# Editing a nanobody against a DUF86 domain-containing protein

The target is a DUF86 domain-containing protein from Gammaproteobacteria: MDRFGDNYQESILEHVKQCLEELEELQAISTSRTWTRLEYRAAERLLHILIEAAIGYAKQRVKKTAVAIPSDAYQAFEKLVDLNILNAQELVTWKKIIGLRNVLVHDYLNLNRELIKSIIDKQDYKVIADFFAKA

The starting nanobody, numbered sequentially along its chain: QVQLQESGGGSVQAGGSLRLSCVASGSDFSKYDVDWYRQAPGKQRELVAGISSSGYTYYGDFVKGRFTISRDNAKNTVYLQMDSLKPEDTAVYYCAAWGFSGSPLFIEYWGHGTQVTVSS

Predicted structure:
């Protein structure tokens, strides 16, 4: 039912907006001082949420044009290339973003705080925001 | 730990064909995504084609069906068949293998490049 899928997309976009505002606040703090331990955890969690939202959004986009929901995140973005929604370079970038999600989910004891801070300081997470704007 | 070696470059007339090979040593190539990039003098490196560990293929827009990427995991080799070559395809072609292993998180290896020269 299309209305059910539309409500899902609206909910994701509002959640993404909140995550982006909070990431911007963390970036602003980082310009004036070192983050506290809690702020690093917030950055990690916000990035994880944002990436999961992007994966879910990608799967919903594919579902609207195909019979079956993609079985994993990589397949979802590969299907978007098949549909000419993403190009090859964007696919490579998204595969690297999905790899980051795997760290945030499965390797929490091996967290690279410097990587997380770099992503926020350079605003690399805005690639993810741009993905939602393509909708 | 992984070393990549490109081969198959050379000089060819416009409209001709070349087949590039990227051979890995030192580890199981099958778990990596493999991309071909090219770089002409004074230009930024650009993605030509790639093939995922699962066999999914993708191509830069400028390829327009002229190139085909494939992999033979038993030989630890990825191929780039280049047909209908144009002078603007002249560049150094690099293969890159990359993936995620947990520690370190991101692993990326690059070959040394092979020159492709297409004359009119």
């Amino acid at each position: 039912m299309d209305r059910f899928g539309d409500n899902y997309q609206e909910s994701i976009l509002e959640h993404v907006k909140q995550c982006l505002e909070e990431l911007e606040e963390l970036q602003a703090i980082s310009t004036s001082r070192t983050w506290t331990r809690l702020e690093y955890r917030a950055a990690e969690r916000l990035l994880h949420i944002l990436i999961e939202a992007a994966i879910g959004y990608a799967k919903q986009r594919v579902k609207k044009t195909a019979v079956a929901i993609p079985s994993d995140a990589y397949q979802a973005f590969e299907k978007l290339v098949d549909l000419n929604i993403l190009n090859a370079q964007e696919l490579v970038t998204w595969k690297k973003i999905i790899g980051l999600r795997n760290v945030l989910v499965h390797d929490y004891l091996n967290l690279n705080r410097e990587l997380i801070k770099s992503i926020i300081d350079k605003q690399d997470y805005k690639v993810i925001a741009d993905f939602f704007a393509k909708a | 730990q992984v070393q990549l070696q490109e081969s198959g470059g050379g000089s060819v007339q416009a409209g001709g064909s070349l087949r590039l090979s990227c051979v890995a040593s030192g580890s199981d190539f099958s778990k990596y995504d493999v991309d071909w990039y090219r770089q002409a003098p004074g230009k930024q490196r650009e993605l030509v084609a790639g093939i995922s560990s699962s066999g999914y293929t993708y191509y830069g827009d400028f390829v327009k069906g002229r190139f085909t990427i494939s992999r033979d995991n038993a030989k630890n080799t990825v191929y780039l068949q280049m047909d209908s070559l144009k002078p603007e395809d002249t560049a150094v072609y690099y293969c890159a293998a990359w993936g995620f292993s947990g520690s370190p998180l991101f692993i990326e290896y690059w070959g040394h490049g092979t020159q492709v020269t297409v004359s009119s």

Every structure and every effect described here comes from a computational prediction, and none has been measured.

## 1. What does S101G + P104S do to the CDR3 loop?

The pair is predicted to improve binding. Neither S101 nor P104 has a steady contact with the target in the starting nanobody. Afterwards, G101 still has none, and S104 only grazes the target's V103.

The contacts do little to explain the gain. Adding a glycine and removing a proline both loosen a backbone, so the loop may settle more easily, but the two effects can't be separated. Both edits go into the running best.

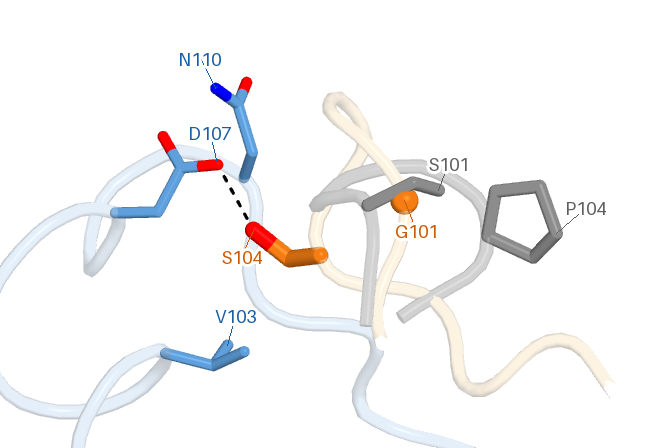
P104S and S101G near the target's V103, D107 and N110, with old side chains in gray (laid onto the new pose), new ones in orange and target residues in blue. In every panel, a dashed line is a polar contact in that particular model; the text counts only contacts that most of the models share.

## 2. How does Y58D fare in CDR2?

Predicted binding is far weaker. The nanobody's Y58 lies against the target's A88, L91 and V92, a nonpolar patch on a helix. With aspartate there, the model finds no convincing placement for the nanobody. A short, charged side chain is probably a poor cover for that patch, and Y58 stays.

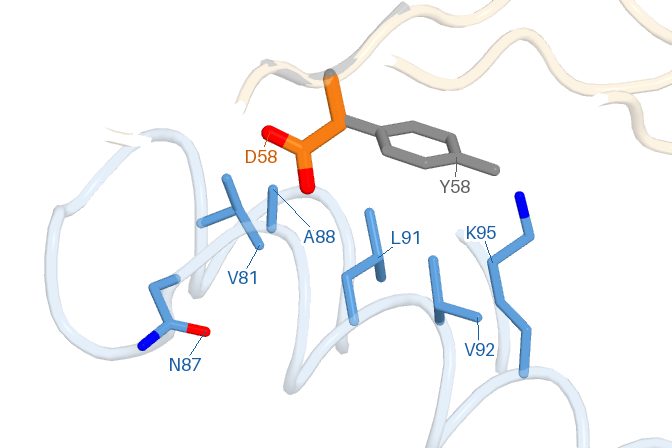
Y58D laid onto the earlier pose, near the target's A88, L91, V92 and K95.

## 3. What happens with Y56K?

This edit is predicted to impair binding severely, and the pose becomes uncertain. Y56, also in CDR2, rests against the target's E78 and L91 while hydrogen bonding to D82 and the backbone of E78.

Lysine might look like a natural partner for two acidic residues. It lacks the flat ring and precisely placed hydroxyl of tyrosine, though, and charge apparently can't make up for them. The running best keeps Y56.

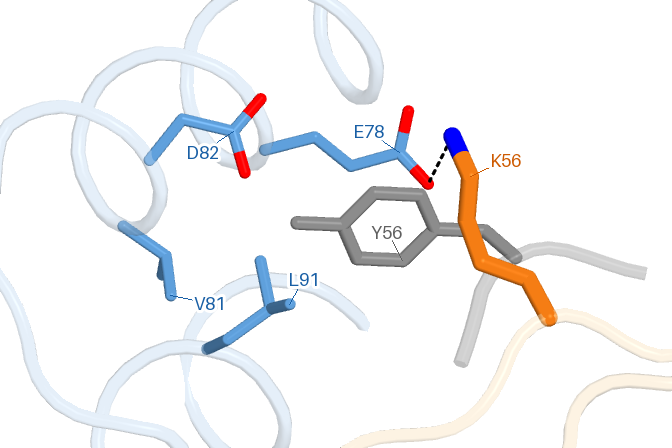
Y56K beside the target's E78, V81, D82 and L91.

## 4. What is the effect of D33T in CDR1?

Predicted binding is sharply reduced, with no reliable model of the complex. The nanobody's D33 forms a salt bridge with the target's K95. Threonine is polar but neutral, so it can't supply that ion pair, which is the likely cause of the drop. The edit is discarded.

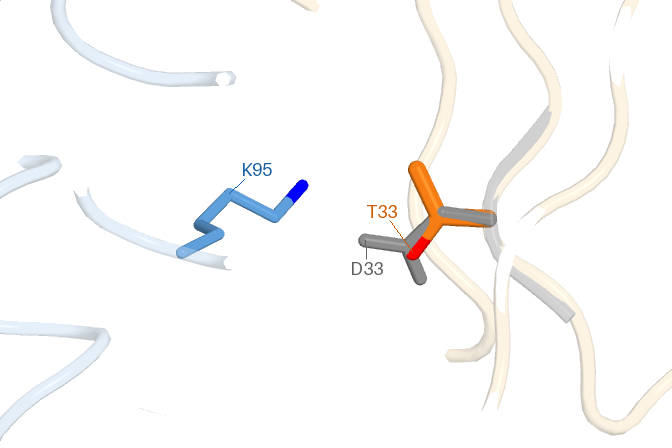
D33T laid onto the earlier pose, next to the target's K95.

## 5. Where does S52A + Y56R + W98I + F100W lead?

It leads to much weaker predicted binding and an unresolved pose. In CDR2, S52 only brushes the target's K95, but Y56 has its hydrogen bonds at E78 and D82 to lose. In CDR3, W98 leans on the target's V92, K95 and K96, and F100 on K96 and G99.

Losing Y56 is a plausible culprit after step 3, although so many simultaneous changes leave the blame open. None is kept.

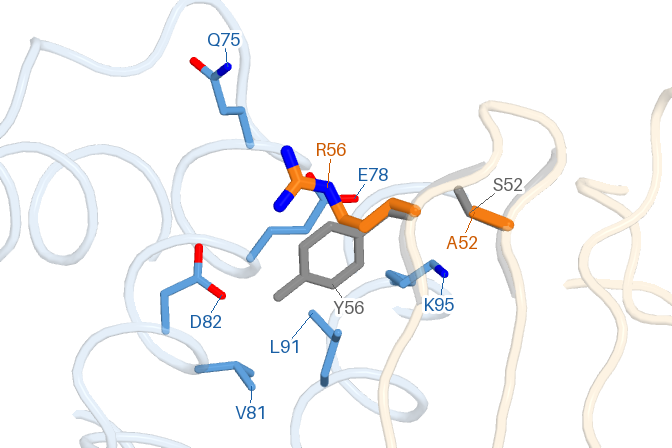
Y56R and S52A laid onto the earlier pose, near the target's E78, D82, L91 and K95.

## 6. How does CDR3 respond to W98D + S103A + S104P + I107Y?

Predicted binding is improved. D98 gives up the tryptophan's contacts with the target's V92, K95 and K96 for a salt bridge to K96. Y107 lies against that same lysine, whereas I107 had no steady contact. The restored P104 meets the target's nonpolar L100, V103 and L115. A103 makes no lasting contact, where serine had skimmed the target's D107 and N110.

Elsewhere, the nanobody's F100 shifts from the target's K96 and G99 to Y74, and D33 nestles closer against K95. An acid for a lysine's charged tip and a ring for its hydrocarbon stem make chemical sense, but no single edit can claim the gain. All four enter the running best.

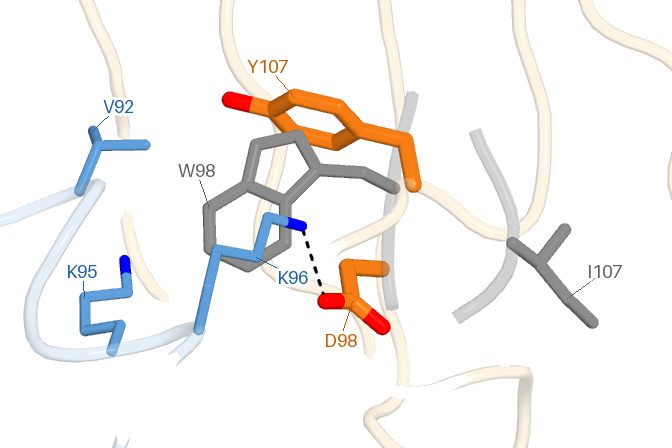
W98D and I107Y with the target's V92, K95 and K96.

## 7. What comes of D33N + Y59L?

Together they are predicted to weaken binding greatly. Asparagine is nearly the shape of aspartate but has no charge, and N33 keeps only a faint touch on the target's K95 in place of the salt bridge. Position 59, in CDR2, just grazes the target's A88 as either tyrosine or leucine.

The lost charge is the likelier cause, in line with step 4, though Y59L may contribute. Both edits are dropped.

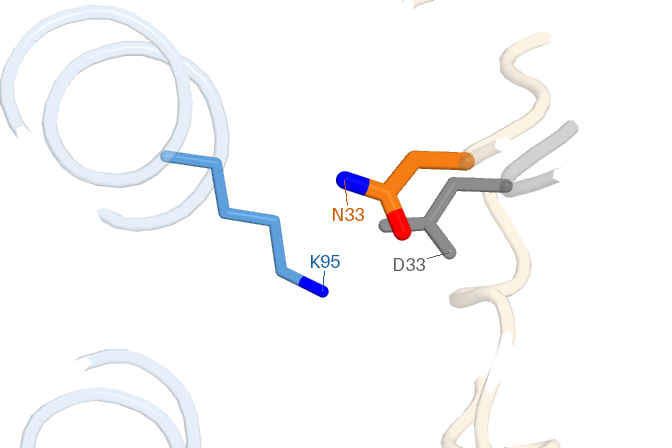
D33N beside the target's K95.

## 8. Does Y58L change the picture?

Predicted binding is far weaker, and the model can't settle on a pose. In the running best, Y58 covers the target's A88, L91 and V92 and also hydrogen bonds to K95. Leucine is nonpolar enough for the patch, but it is shorter and has neither ring nor hydroxyl. Hydrophobicity alone seems insufficient, so the tyrosine remains.

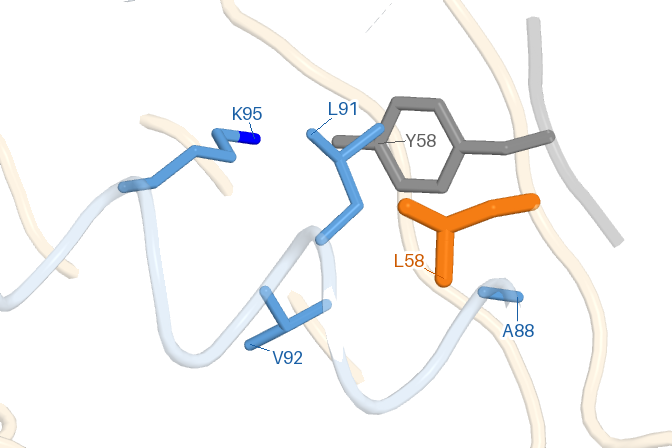
Y58L with the target's A88, L91, V92 and K95.

## 9. How much does D35S matter?

Predicted binding is essentially unchanged. D35, in CDR1, makes only glancing contact with the target's V92, and serine has no steady contact at all. The nanobody's F100 gains a contact with the target's K96, while D33 sits less snugly against K95 and Y58 loses its hydrogen bond to that lysine.

Unlike D33, this aspartate has no salt bridge to the target, which may be why it can be spared. With nothing gained, the running best keeps D35.

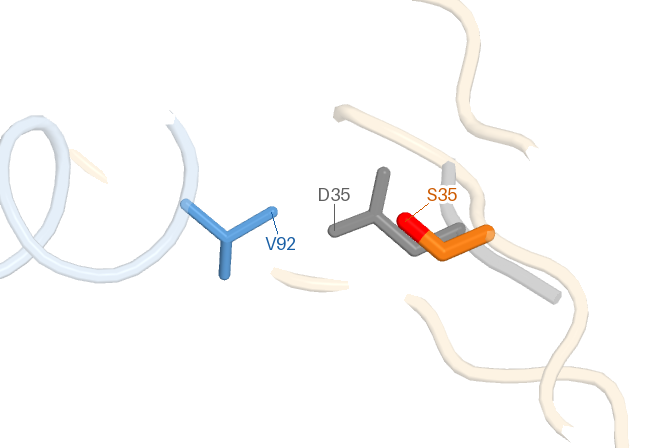
D35S near the target's V92.

## 10. What does Y56W do?

It is predicted to impair binding heavily, leaving no trustworthy pose. Y56 fits against the target's E78, D82 and L91 and hydrogen bonds to the two acidic residues. Tryptophan is also aromatic, but it is bulkier and holds its hydrogen bond donor in a different place. The site appears to need tyrosine's particular geometry, and the edit is set aside.

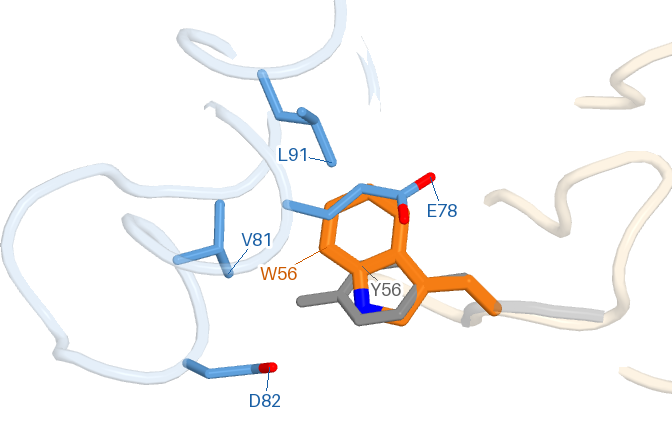
Y56W laid onto the earlier pose, among the target's E78, V81, D82 and L91.

## 11. And Y58V?

Predicted binding falls steeply, and the nanobody's placement is unclear. Valine is smaller than leucine and branches close to the backbone. It probably can't span the target's A88, L91 and V92 as Y58 does, and it has no side-chain hydrogen bond to offer K95. The running best stands.

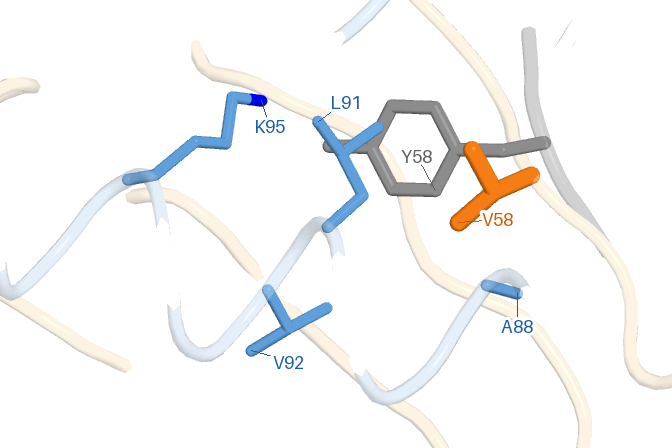
Y58V near the target's A88, L91, V92 and K95.

## 12. What follows from D33N + Y56R?

The combination is predicted to weaken binding drastically, and no dependable pose emerges. It removes the charge that pairs with the target's K95, along with the tyrosine that fits against E78, D82 and L91. Arginine could in principle pair with those acids, but there is no sign of a rescue. Either edit might account for the loss, and neither is carried forward.

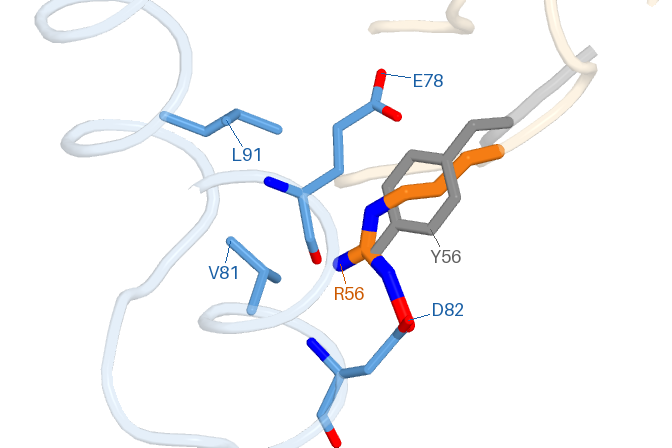
Y56R beside the target's E78, V81, D82 and L91.

## 13. How does the interface take Y58R?

Predicted binding is much reduced, again without a credible pose. Arginine has the length that leucine and valine lack, but it would bring a positive charge to the target's nonpolar A88, L91 and V92, close to the positive K95. Acidic, aliphatic and basic replacements all fare badly, which suggests that the fit of the tyrosine ring is what counts. Y58 is retained.

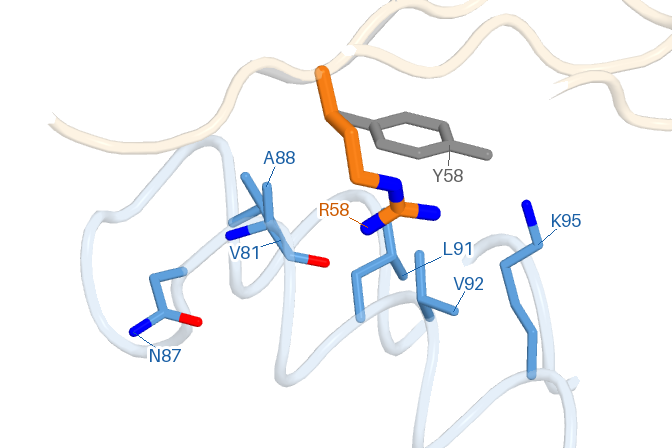
Y58R laid onto the earlier pose, near the target's A88, L91, V92 and K95.

## 14. What does D98W + L105Y do in CDR3?

Predicted binding is weaker. Returning to W98 trades the salt bridge with the target's K96 for contact along K95 and K96. L105 had touched the target's K96, L100, L115 and I119; Y105 keeps L100 and L115 and adds V103, but loses the other two.

The nanobody's F100 also moves from the target's Y74 back to K96 and G99, while its D33 and framework L47 lose packing against K95 and V92, respectively. This fits a useful role for D98, but L105Y could equally be responsible. The running best keeps D98 and L105.

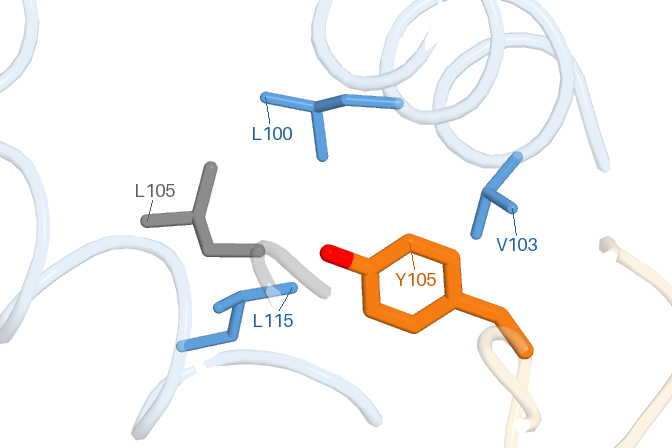
L105Y with the target's L100, V103 and L115, the old binder laid onto the new pose.

## 15. What about G102R?

This edit is predicted to strengthen binding. G102, in CDR3, has no steady contact, whereas R102 lies against the target's Y74. The nanobody's F100 gives up its own packing against Y74, and D33 sits less closely against K95 while keeping the salt bridge.

Arginine's long chain and flat, charged tip suit the face of an aromatic ring, which may explain the gain. R102 joins the running best.

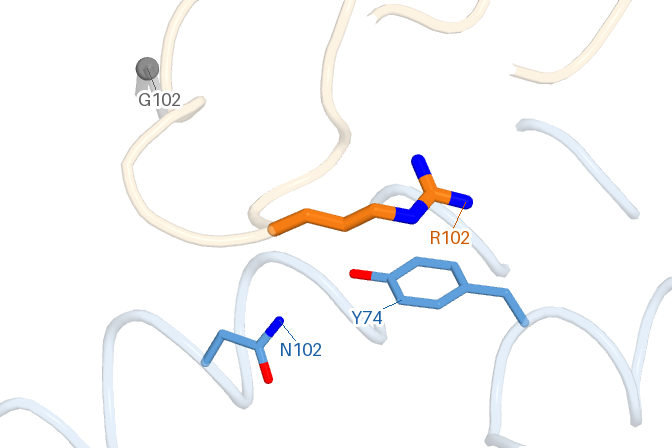
G102R near the target's Y74 and N102, the old binder laid onto the new pose.

## 16. What is the result of Y56S + Y58L + F100N + A103V?

Predicted binding is far weaker, and the model offers no firm pose. Both CDR2 tyrosines go, as does the ring of F100, which now rests against the target's V92, K95 and K96. The nanobody's A103 has no steady contact to lose.

Y58L alone caused a large drop in step 8, so this result says little about the other edits. None is adopted.

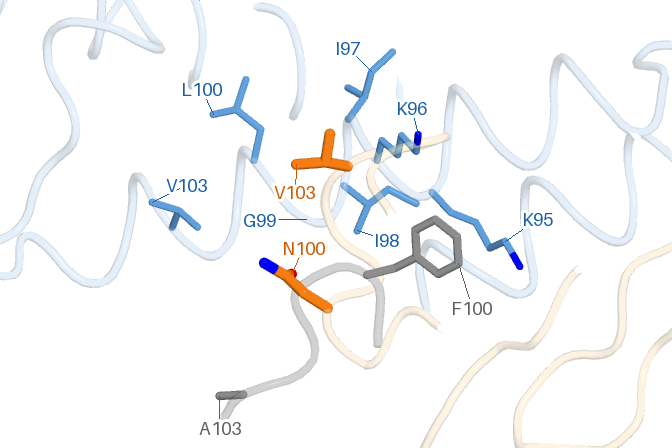
F100N and A103V laid onto the earlier pose, near the target's K95, K96, G99 and V103.

## The overall best

The design from step 15 comes out on top: QVQLQESGGGSVQAGGSLRLSCVASGSDFSKYDVDWYRQAPGKQRELVAGISSSGYTYYGDFVKGRFTISRDNAKNTVYLQMDSLKPEDTAVYYCAADGFGRAPLFYEYWGHGTQVTVSS

It differs from the start by W98D + S101G + G102R + S103A + I107Y, all in CDR3, with P104 changed and then restored. Its predicted binding is far stronger than that of the starting nanobody, and its interface is modelled with confidence.

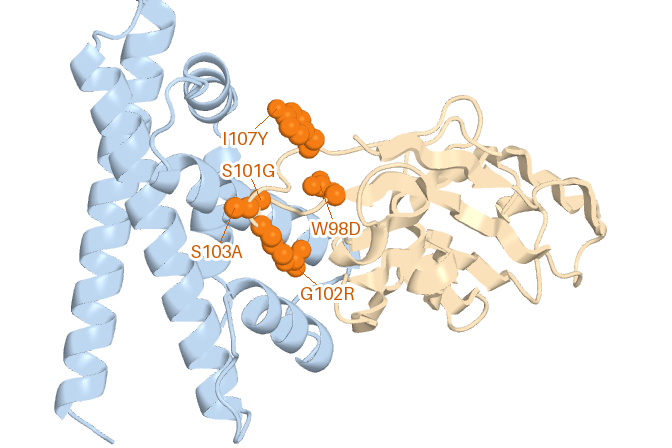
The final complex, with the target in pale blue, the nanobody in pale orange and the side chains that differ from the start as orange spheres.

## What this target wants from a binder

The predictions favor keeping three anchors on the nanobody. Position 33 needs a negative charge for the target's K95. Position 56 needs tyrosine, fitted against the target's E78, D82 and L91 and hydrogen bonded to the acidic pair. Position 58 needs tyrosine too, covering the target's A88 and L91 and reaching K95. The nanobody's L47 adds nonpolar contact with the target's A88, Q89 and V92.

CDR3 is where the predicted gains lie, and the clearest is arginine at 102, against the target's Y74. In the final model, the nanobody's F100 spans the target's V92, K95 and K96, and its F106 meets V103. The backbones of F100 and G101 hydrogen bond to the target's Y74 and N102, respectively. An acid at 98 and an aromatic at 107 are favored only as part of a group, and their contacts with the target's K96 don't stand out in the final model.

The predictions argue against neutralizing D33 or replacing either anchor tyrosine, even when a matching charge, a larger ring or another hydrophobic side chain looks reasonable.